Redesigning an antibody Fv against NAD kinase

The target was NAD kinase (nadK) from Syntrophomonas wolfei subsp. wolfei.

Target sequence: MKIILVNNRFKENTEKKAQEIAGQLSALNVEVIIDNGLDEPYAGTVDFIMVLGGDGTMLRAARRYGQRAIPVLGVNMGTVGFLSNIEINELAEYLPLILREEYSLEARMMLEVAVFQQQSLLTRVFCLNELLLRSNSPRMLSFALEISGQKLEPYRGDGLIVSTTTGSTAYSLSAGGPIADPQLDAFIVTPVASHIINKRPLVVSPEREISLHLLEEREAIIGIDGQIKMDFGAENRVLIKRAPHPLLMVNLKAKPFFTSIDRSLQRQ

Starting Fv, with its heavy (H:) and light (L:) chains each numbered sequentially: VH: QVQLVQSGAEVKKPGASVKVSCKGSGYTFTGYYMYWVRQAPGQGLEWIGVINPDSGDTTYNQKFKDRATMTVDKSISTAYMELSRLRSDDTAVYYCARGHEYETYLDYFDLWGQGTLVTVSS VL: DIVMTQSPDSLAVSLGERATINCKSSQSVLYDYDNKNYLTWYQQKPGQPPKLLIYWASYRESGVPDRFSGSGSGTDFTLTISSLQAEDVAVYHCQQYYSTPLTFGQGTKLEIK

Co-folded model of the target and the binder:
Amino acid sequence: MKIILVNNRFKENTEKKAQEIAGQLSALNVEVIIDNGLDEPYAGTVDFIMVLGGDGTMLRAARRYGQRAIPVLGVNMGTVGFLSNIEINELAEYLPLILREEYSLEARMMLEVAVFQQQSLLTRVFCLNELLLRSNSPRMLSFALEISGQKLEPYRGDGLIVSTTTGSTAYSLSAGGPIADPQLDAFIVTPVASHIINKRPLVVSPEREISLHLLEEREAIIGIDGQIKMDFGAENRVLIKRAPHPLLMVNLKAKPFFTSIDRSLQRQ
Amino acid sequence: QVQLVQSGAEVKKPGASVKVSCKGSGYTFTGYYMYWVRQAPGQGLEWIGVINPDSGDTTYNQKFKDRATMTVDKSISTAYMELSRLRSDDTAVYYCARGHEYETYLDYFDLWGQGTLVTVSS
Amino acid sequence: DIVMTQSPDSLAVSLGERATINCKSSQSVLYDYDNKNYLTWYQQKPGQPPKLLIYWASYRESGVPDRFSGSGSGTDFTLTISSLQAEDVAVYHCQQYYSTPLTFGQGTKLEIK
């Protein structure tokens, strides 16, 4: 059995704990690959991914490995979020179940984001929470949103968020979007400080294609999962689709989403 | 050992072209953005552009867009930068550099080549 | 384009004393979405390429001595060498990576007094 341990090198206590866990797994004849964020993603075949840290570390793991249909377990290291399943002090208790593959999986929709310059693909990324299009100056953006080729009336404001249902409790919520059940597949399209009175958040079928481009020359940026930043200008276009594969999140311990919403949001 | 090794110094006349090479070793070459930066004598650093070595896609500093061409031969883990219509003020040390992040080109550089001096004189 | 301005252009400091180099950007390089300053410091010794010291304004690269520290936010940034050593003689550059074109300060030459 081969496992990837994902940690964040910049979180002081996770690197030491990752080495400890790697030692425990090696003693059980489990091959361990450590991904601390410094190198490119491991390309070889693995059976399981264990994420040591908070939601931010999980977001990076999802971008790196989410399209490979590998079970991913979130292990909380102290900061409670939406994406961890067990606590670090419970790992030893659950480890036998992990090794016997005695757990359930919850599928979480991901976005496929393609950024173009004119007709050329610049980059393609997958993300778990959201794409943000935003002004890179005090000036408002004027931009076009197309949904499956259907042009909406132009947007004017600070920007737009296109999120998954998992991302509905992240930046989309702060911008006025709805909380969505993460078991649903949908896009949530949330304007950021819109100056157009009737631009409401939209919930859109995951089968749609979403396209964004600027209508004026302005300095803008694309943000991905609150962690990746890219320039975006009048020569650029972004296309957003449902990713081919969902993130397969491991459930070892029941975590009732609806009964814990208020508590989870207070801790954000 | 992780390193970037560049081609040797060049002397060119105005109007000519120069092609500088940069070979990456000790890491997965196609997994990181490659940048080109120059430094004129006694001057600061100036970004020329960036290439994705996997796709070949490029973004140039507008100042160089019509004269610079960045390419990659990924079979030999080598990046190239060609600067055409050389002028005396193109005299500089030309560096290749690797970004730390593979998902974006808005980045800082954690690995630099040794530099290639290009002298343009009549 | 974001213009990066360093001060002073050159600096002479006695061994063991504190050296301070400033970098100012023409617009904020703080991205409020991730709350990070997209600012990096490099050291460049004579005849050598630049070497990474500090990223995200304040994070020290692995292997860089503790006497190097970065501080500041938004538009104003500082590199501090708490106790100057002989091997710290170099030109120091700041760089922003908030937007393209990626731009550098003009450099600050640090010498032993």
């Amino acid at each position: 059995m081969k496992i990837i341990l994902v940690n964040n090198r910049f979180k002081e206590n996770t690197e030491k704990k990752a080495q400890e866990i790697a030692g425990q797994l090696s003693a059980l004849n489990v091959e361990v690959i450590i991904d601390n964020g410094l190198d490119e993603p491991y390309a070889g075949t693995v059976d399981f991914i264990m994420v040591l840290g908070g939601d931010g570390t999980m977001l990076r793991a999802a971008r790196r490995y989410g399209q490979r249909a590998i079970p991913v377990l979130g292990v909380n290291m102290g900061t409670v979020g939406f994406l961890s399943n067990i606590e670090i002090n419970e790992l030893a208790e659950y480890l036998p179940l992990i090794l016997r593959e005695e757990y359930s999986l919850e599928a979480r929709m991901m976005l496929e984001v393609a950024v173009f310059q004119q007709q050329s693909l610049l980059t393609r990324v997958f993300c778990l929470n959201e794409l943000l299009l935003r002004s890179n100056s005090p000036r408002m953006l004027s931009f076009a949103l197309e949904i499956s080729g259907q042009k909406l009336e132009p947007y004017r404001g600070d920007g737009l968020i296109v999120s998954t249902t998992t991302g509905s409790t992240a930046y989309s919520l702060s911008a006025g979007g709805p909380i969505a059940d993460p078991q649903l597949d949908a896009f949530i399209v949330t304007p950021v400080a819109s100056h157009i009175i009737n631009k409401r958040p939209l919930v859109v079928s995951p089968e749609r294609e979403i396209s964004l481009h600027l209508l004026e020359e302005r300095e803008a940026i694309i943000g991905i999962d609150g962690q990746i930043k890219m320039d975006f200008g009048a020569e650029n276009r972004v296309l957003i689709k449902r990713a081919p594969h969902p993130l397969l999140m491991v459930n070892l311990k029941a975590k009732p989403f609806f009964t814990s919403i208020d508590r989870s949001l207070q801790r954000q | 050992q992780v390193q970037l090794v560049q081609s040797g110094a060049e002397v060119k006349k105005p109007g000519a072209s120069v092609k500088v090479s940069c070979k990456g070793s000790g890491y997965t070459f196609t997994g990181y953005y490659m940048y080109w930066v120059r430094q004129a004598p006694g001057q600061g650093l100036e970004w020329i552009g960036v290439i994705n070595p996997d796709s070949g896609d490029t973004t140039y500093n507008q100042k160089f867009k019509d004269r610079a061409t960045m390419t990659v031969d990924k079979s030999i883990s080598t990046a190239y930068m060609e600067l055409s219509r050389l002028r005396s003020d193109d005299t500089a040390v030309y560096y290749c550099a690797r970004g730390h992040e593979y998902e974006t080109y808005l980045d800082y550089f954690d690995l630099w080549g040794q530099g290639t001096l290009v002298t343009v004189s009549s | 384009d974001i213009v990066m301005t360093q001060s002073p252009d050159s600096l002479a400091v006695s061994l063991g004393e504190r050296a301070t180099i400033n970098c100012k950007s023409s617009q904020s390089v703080l991205y409020d979405y991730d709350n990070k300053n997209y600012l990096t410091w490099y050291q460049q010794k004579p005849g050598q390429p630049p070497k990474l010291l500090i990223y995200w304004a304040s994070y020290r690269e692995s292997g860089v001595p503790d006497r190097f520290s970065g501080s500041g936010s938004g538009t104003d940034f500082t590199l501090t060498i708490s106790s100057l050593q002989a091997e710290d003689v170099a030109v120091y550059h700041c760089q922003q990576y908030y937007s393209t074109p990626l731009t550098f300060g003009q450099g600050t030459k640090l010498e032993i007094k």

All structures and binding effects described here were predicted by computation, and none was measured in a laboratory.

The first variant, H:D57G/L:T100Y, left predicted binding as poor as that of the starting design. The swaps removed an acidic side chain from CDR-H2 and put a bulky aromatic one in CDR-L3. Neither design could be placed reliably on the target, so there were no contacts to compare. The starting design remained the template, the best design so far and the one on which the next swaps were made.

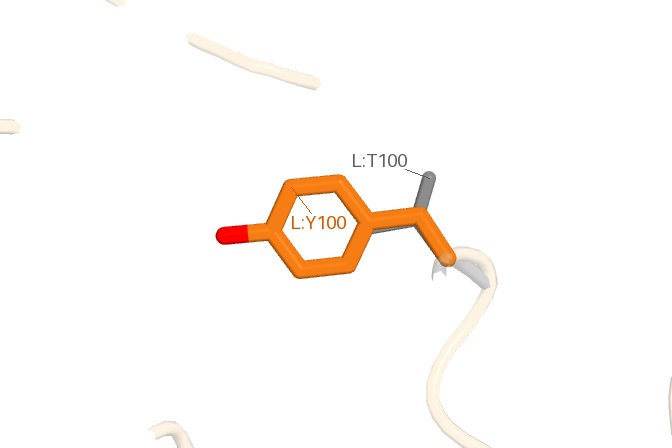
L:T100Y, with the old binder laid onto the new pose, the old side chain gray and the new one orange; target residues, blue in close-ups, are too distant to appear here. Only one of the repeated predictions is pictured each time, with dashes for its possible hydrogen bonds; the text follows the consensus of the predictions, so the two can differ.

With H:D57G/L:D32S, predicted affinity was far higher, and this variant became the template. The Fv now adopted a defined pose in which H:G57 lay at the edge of target S120, L121 and L122, while L:S32 in CDR-L1 made no lasting contact. Removing a charged side chain beside these leucines may have let CDR-H2 approach the target. Still, the same glycine had not helped alongside L:T100Y, and neither swap was tested alone.

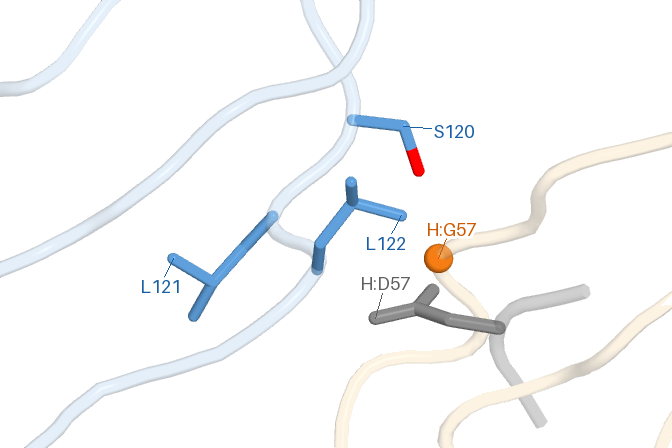
H:D57G beside target S120, L121 and L122.

H:H100P/L:S32D made predicted binding much weaker, and the template was kept. H:H100 in CDR-H3 had only grazed target R9, yet the variant had no reliable pose at all. Proline restricts the backbone and lacks an amide hydrogen, so a distorted loop was a plausible cause, although the light-chain swap could not be excluded from this result alone.

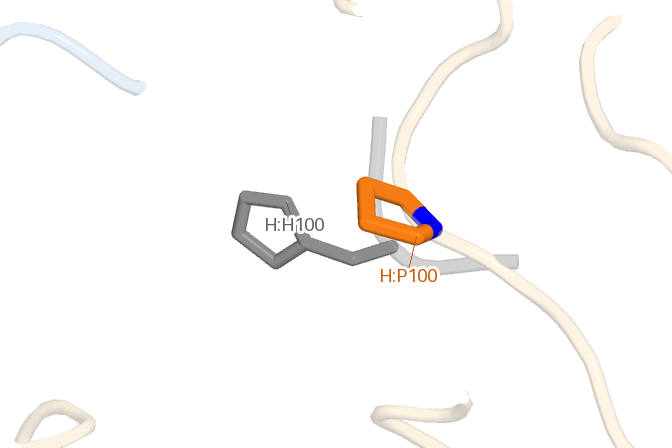
H:H100P, with the old binder laid onto the new pose and no target residue near enough to draw.

The variant H:V50R/L:S32D had far lower predicted affinity and was dropped. H:V50 in CDR-H2 had made no stable target contact, and the arginine only brushed target D231. L:D32 came just within reach of target R134, while L:Y98 lost its packing against target I221. A long, charged side chain may have fitted badly in the space of a compact valine and disturbed the neighbouring loops.

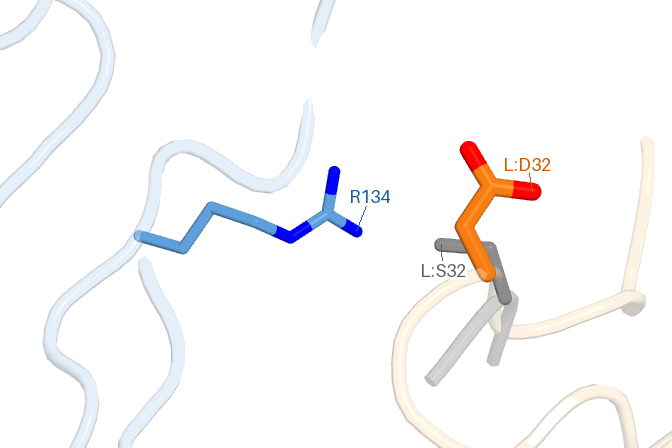
L:S32D with target R134.

H:T58Y/L:S32D was predicted to boost binding and became the template. Where serine had offered no steady contact, L:D32 formed a salt bridge with target R134. H:Y58 in CDR-H2, like the threonine before it, only skimmed target Q117, S120 and L122. Elsewhere, H:E103 gained a salt bridge with target R63 and packing against target R63 and V125, while H:Y102 lost its packing with target E40 and L:S99 with target D231.

The new charge pairs offered the likeliest explanation. Since L:D32 was acceptable here, the losses in the preceding variants probably came from H:H100P and H:V50R.

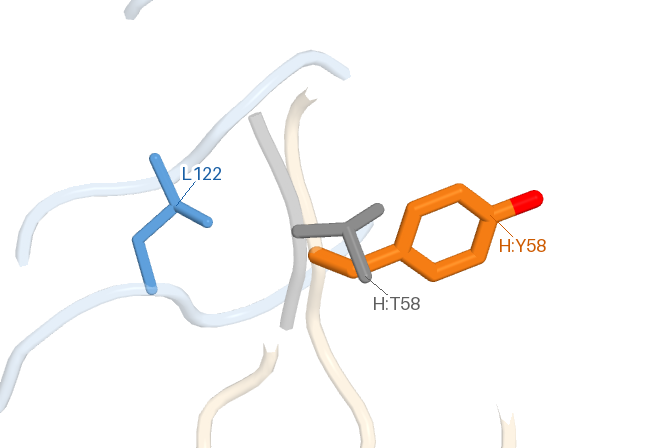
H:T58Y next to target L122.

Predicted affinity was about the same with H:Y58T/L:Y98W, so the template stood. In CDR-L3, tryptophan preserved the tyrosine's hydrogen bond to target N136 and its backbone hydrogen bond and packing with target K229. It added packing against target N136 and I221, but L:Y31 lost its own hold on I221, suggesting that one ring had taken over from another. H:T58 remained peripheral. A new salt bridge from H:K65 to target E235 and hydrogen bonds from H:Y102 to target R64 and L:Y55 to target R9 brought no net gain.

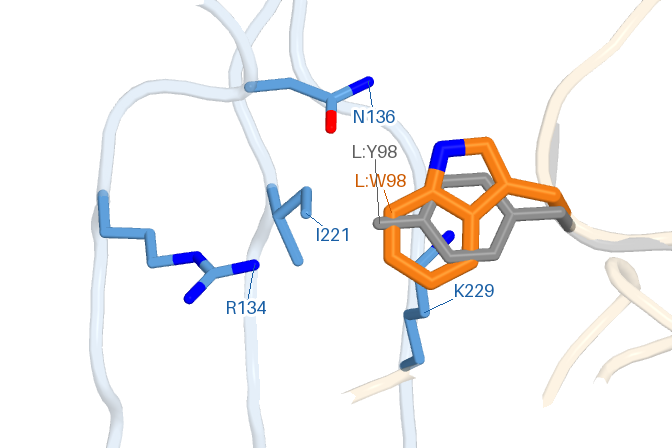
L:Y98W among target R134, N136, I221 and K229.

For H:Y58T/H:H100L, predicted binding was slightly weaker, and neither swap was kept. Leucine made the same glancing contact with target L38 as histidine had. H:T58 stayed at the margin, now out of reach of target S120, and H:K65 again paired with target E235. These contacts did not explain the small loss.

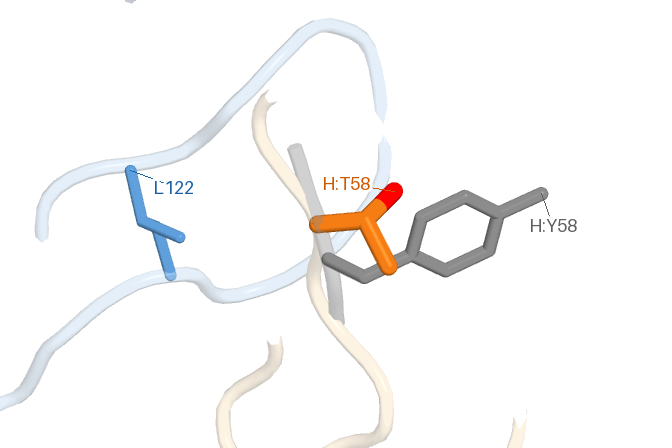
H:Y58T beside target L122.

H:Y58T/L:E61Q left predicted affinity essentially unchanged, and the template stayed. Position L:61 in CDR-L2 had no steady target contact with either side chain, and H:T58 touched the target only lightly. The H:K65 salt bridge to target E235 and the L:Y55 hydrogen bond to target R9 reappeared. Tyrosine thus seemed dispensable at H:58, which pointed to L:D32 as the more useful part of H:T58Y/L:S32D.

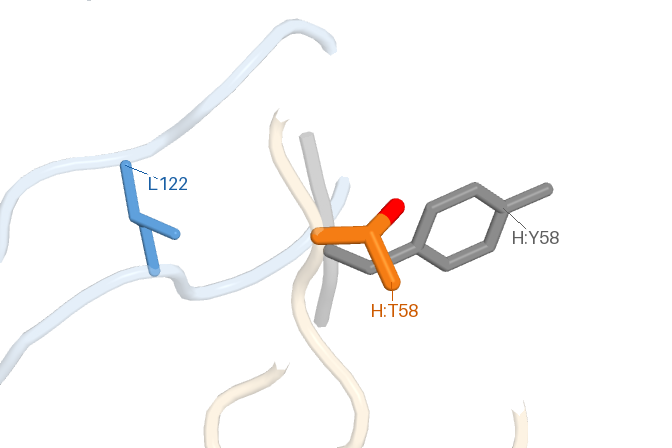
H:Y58T shown with target L122.

H:Y58T/L:L102R was predicted to diminish binding sharply and was discarded. L:L102 in CDR-L3 had made no stable target contact, whereas arginine formed a salt bridge with target D231. H:Y102 also gained packing with target E40, and L:Y33 gained a hydrogen bond to target E130 and packing with target G223. However, H:E103 lost its salt bridge to target R63 and its packing with target R63 and V125.

Because H:Y58T had cost little or nothing in other variants, the arginine was the likelier cause. It may have shifted the Fv so that its own salt bridge formed at the expense of more valuable contacts.

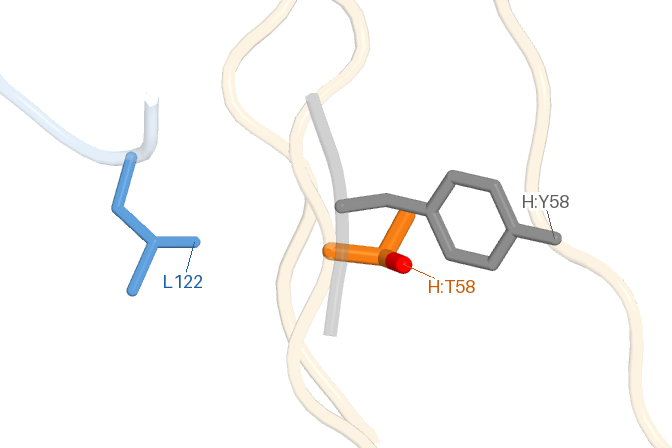
H:Y58T and nearby target L122.

With H:Y33W/H:T59K, predicted affinity was slightly higher, and both swaps entered the template. In CDR-H1, H:Y33 had hydrogen-bonded to target T123 and the backbone of target L122, and tryptophan packed against both residues instead. H:S55 gained a hydrogen bond to that same backbone. In CDR-H2, H:K59 retained the threonine's packing against target L122 and added a hydrogen bond to target Q117.

A broad ring suits a nonpolar surface, and lysine can lay its hydrocarbon stem against leucine while its tip reaches a polar partner. Either swap could have supplied the small gain.

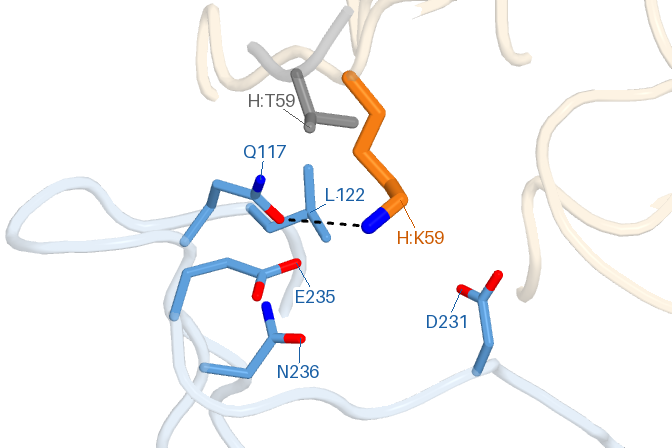
H:T59K with target Q117, L122, D231, E235 and N236.

The single swap L:Y59F made no appreciable difference to predicted binding and was not adopted. Both rings rested against target F10 from CDR-L2, suggesting that the tyrosine hydroxyl contributed little there.

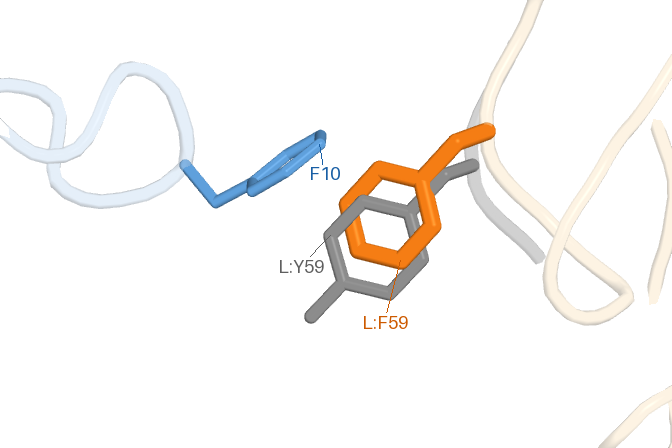
L:Y59F beside target F10.

Predicted affinity was lower for H:W33Y/H:Y58I/H:K59T, so the template was retained. H:Y33 recovered its hydrogen bonds in place of the tryptophan's packing, while H:I58 and H:T59 only brushed target Q117 and L122. H:S55 lost its bond to the target L122 backbone and L:W56 its packing with target F10, although the H:E103 backbone gained a hydrogen bond to target T123. Undoing the earlier pair of swaps probably explained part of the loss, and isoleucine may have added to it.

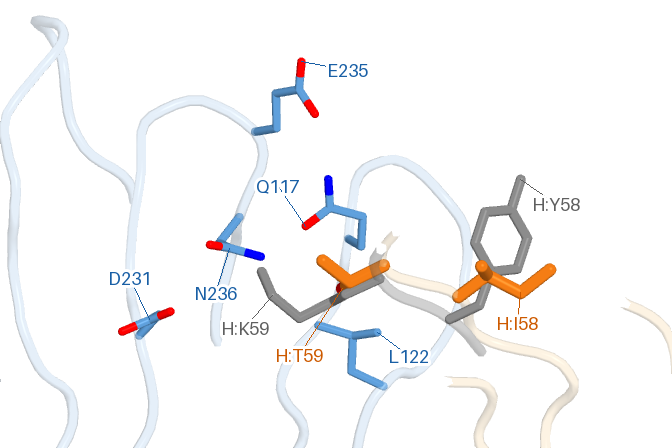
H:K59T and H:Y58I with target Q117, L122, D231, E235 and N236.

H:H100R left predicted binding about level, and the template did not change. Histidine had lightly touched target G37 and L38, and arginine grazed only L38. L:W56 lost its packing against target F10 without an evident net cost. This CDR-H3 position appeared to tolerate a longer, charged side chain without making use of it.

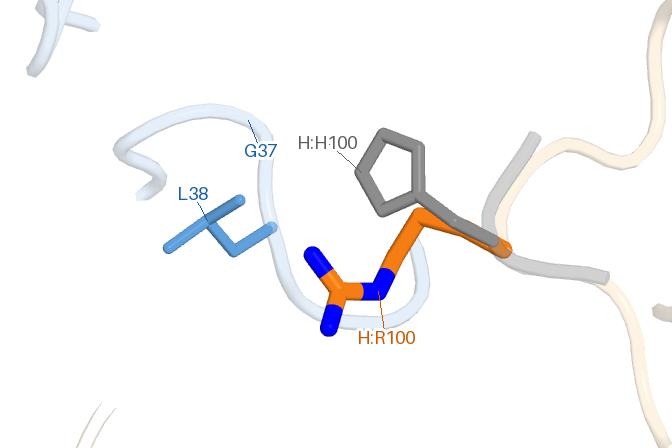
H:H100R near target G37 and L38.

For H:G31N/H:Y35H/H:H100R, predicted affinity was also about the same, and the swaps were not kept. In CDR-H1, H:N31 hydrogen-bonded to target E40 where glycine had made no steady contact, and neither residue at H:35 engaged the target. H:R100 now bonded to the backbone of target L38, and L:Y55 gained packing with target R9. Exposed hydrogen bonds often merely replace bonds to water, which may be why these brought no benefit.

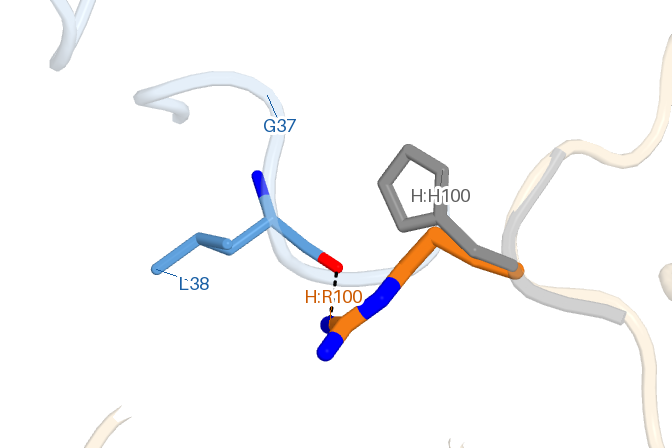
H:H100R shown with target G37 and L38.

The best design overall was the template produced by H:Y33W/H:T59K. It differed from the start by H:Y33W/H:D57G/H:T58Y/H:T59K, with the light chain back at its original sequence. Its predicted binding was far stronger than that of the starting design, and its interface was modelled with confidence.

Final Fv: VH: QVQLVQSGAEVKKPGASVKVSCKGSGYTFTGYWMYWVRQAPGQGLEWIGVINPDSGGYKYNQKFKDRATMTVDKSISTAYMELSRLRSDDTAVYYCARGHEYETYLDYFDLWGQGTLVTVSS VL: DIVMTQSPDSLAVSLGERATINCKSSQSVLYDYDNKNYLTWYQQKPGQPPKLLIYWASYRESGVPDRFSGSGSGTDFTLTISSLQAEDVAVYHCQQYYSTPLTFGQGTKLEIK

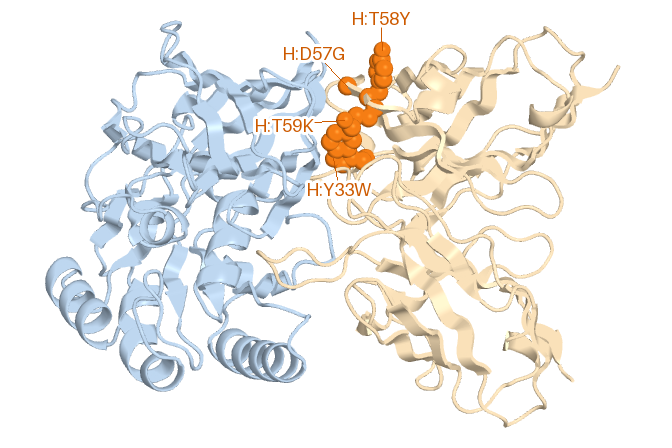
The whole final complex, with the target pale blue, the binder pale orange and the side chains that differ from the start as orange spheres.

Taken together, the predictions favored a binder that covered the target strands at L121 to V125 and I228 to D231. On the former, H:W33 supplied a large ring, H:N52 and H:S55 supplied small polar groups for the target backbone, and H:K59 combined packing with a bond to nearby target Q117. Glycine at H:57 was present in every reliably placed design and probably mattered, although it was never isolated. The latter strand was held by H:T104, H:Y105, H:L106, L:Y98 and L:T100 through packing and hydrogen bonds, many involving backbone atoms.

Around these strands, the models favored acidic side chains at H:103 and L:32, facing target R63 and R134. They also placed aromatic rings from L:Y31 and L:Y33 against target I221 and L132 respectively, and from L:Y55, L:W56 and L:Y59 around target F10.

The predictions argued against proline at H:100, arginine in place of the nonpolar H:V50 or L:L102, and possibly tyrosine at L:100, though each was tried only alongside another swap. Extra polar contacts at the rim generally did little for predicted affinity, and preserving the strand packing and the salt bridges to target R63 and R134 appeared to matter more.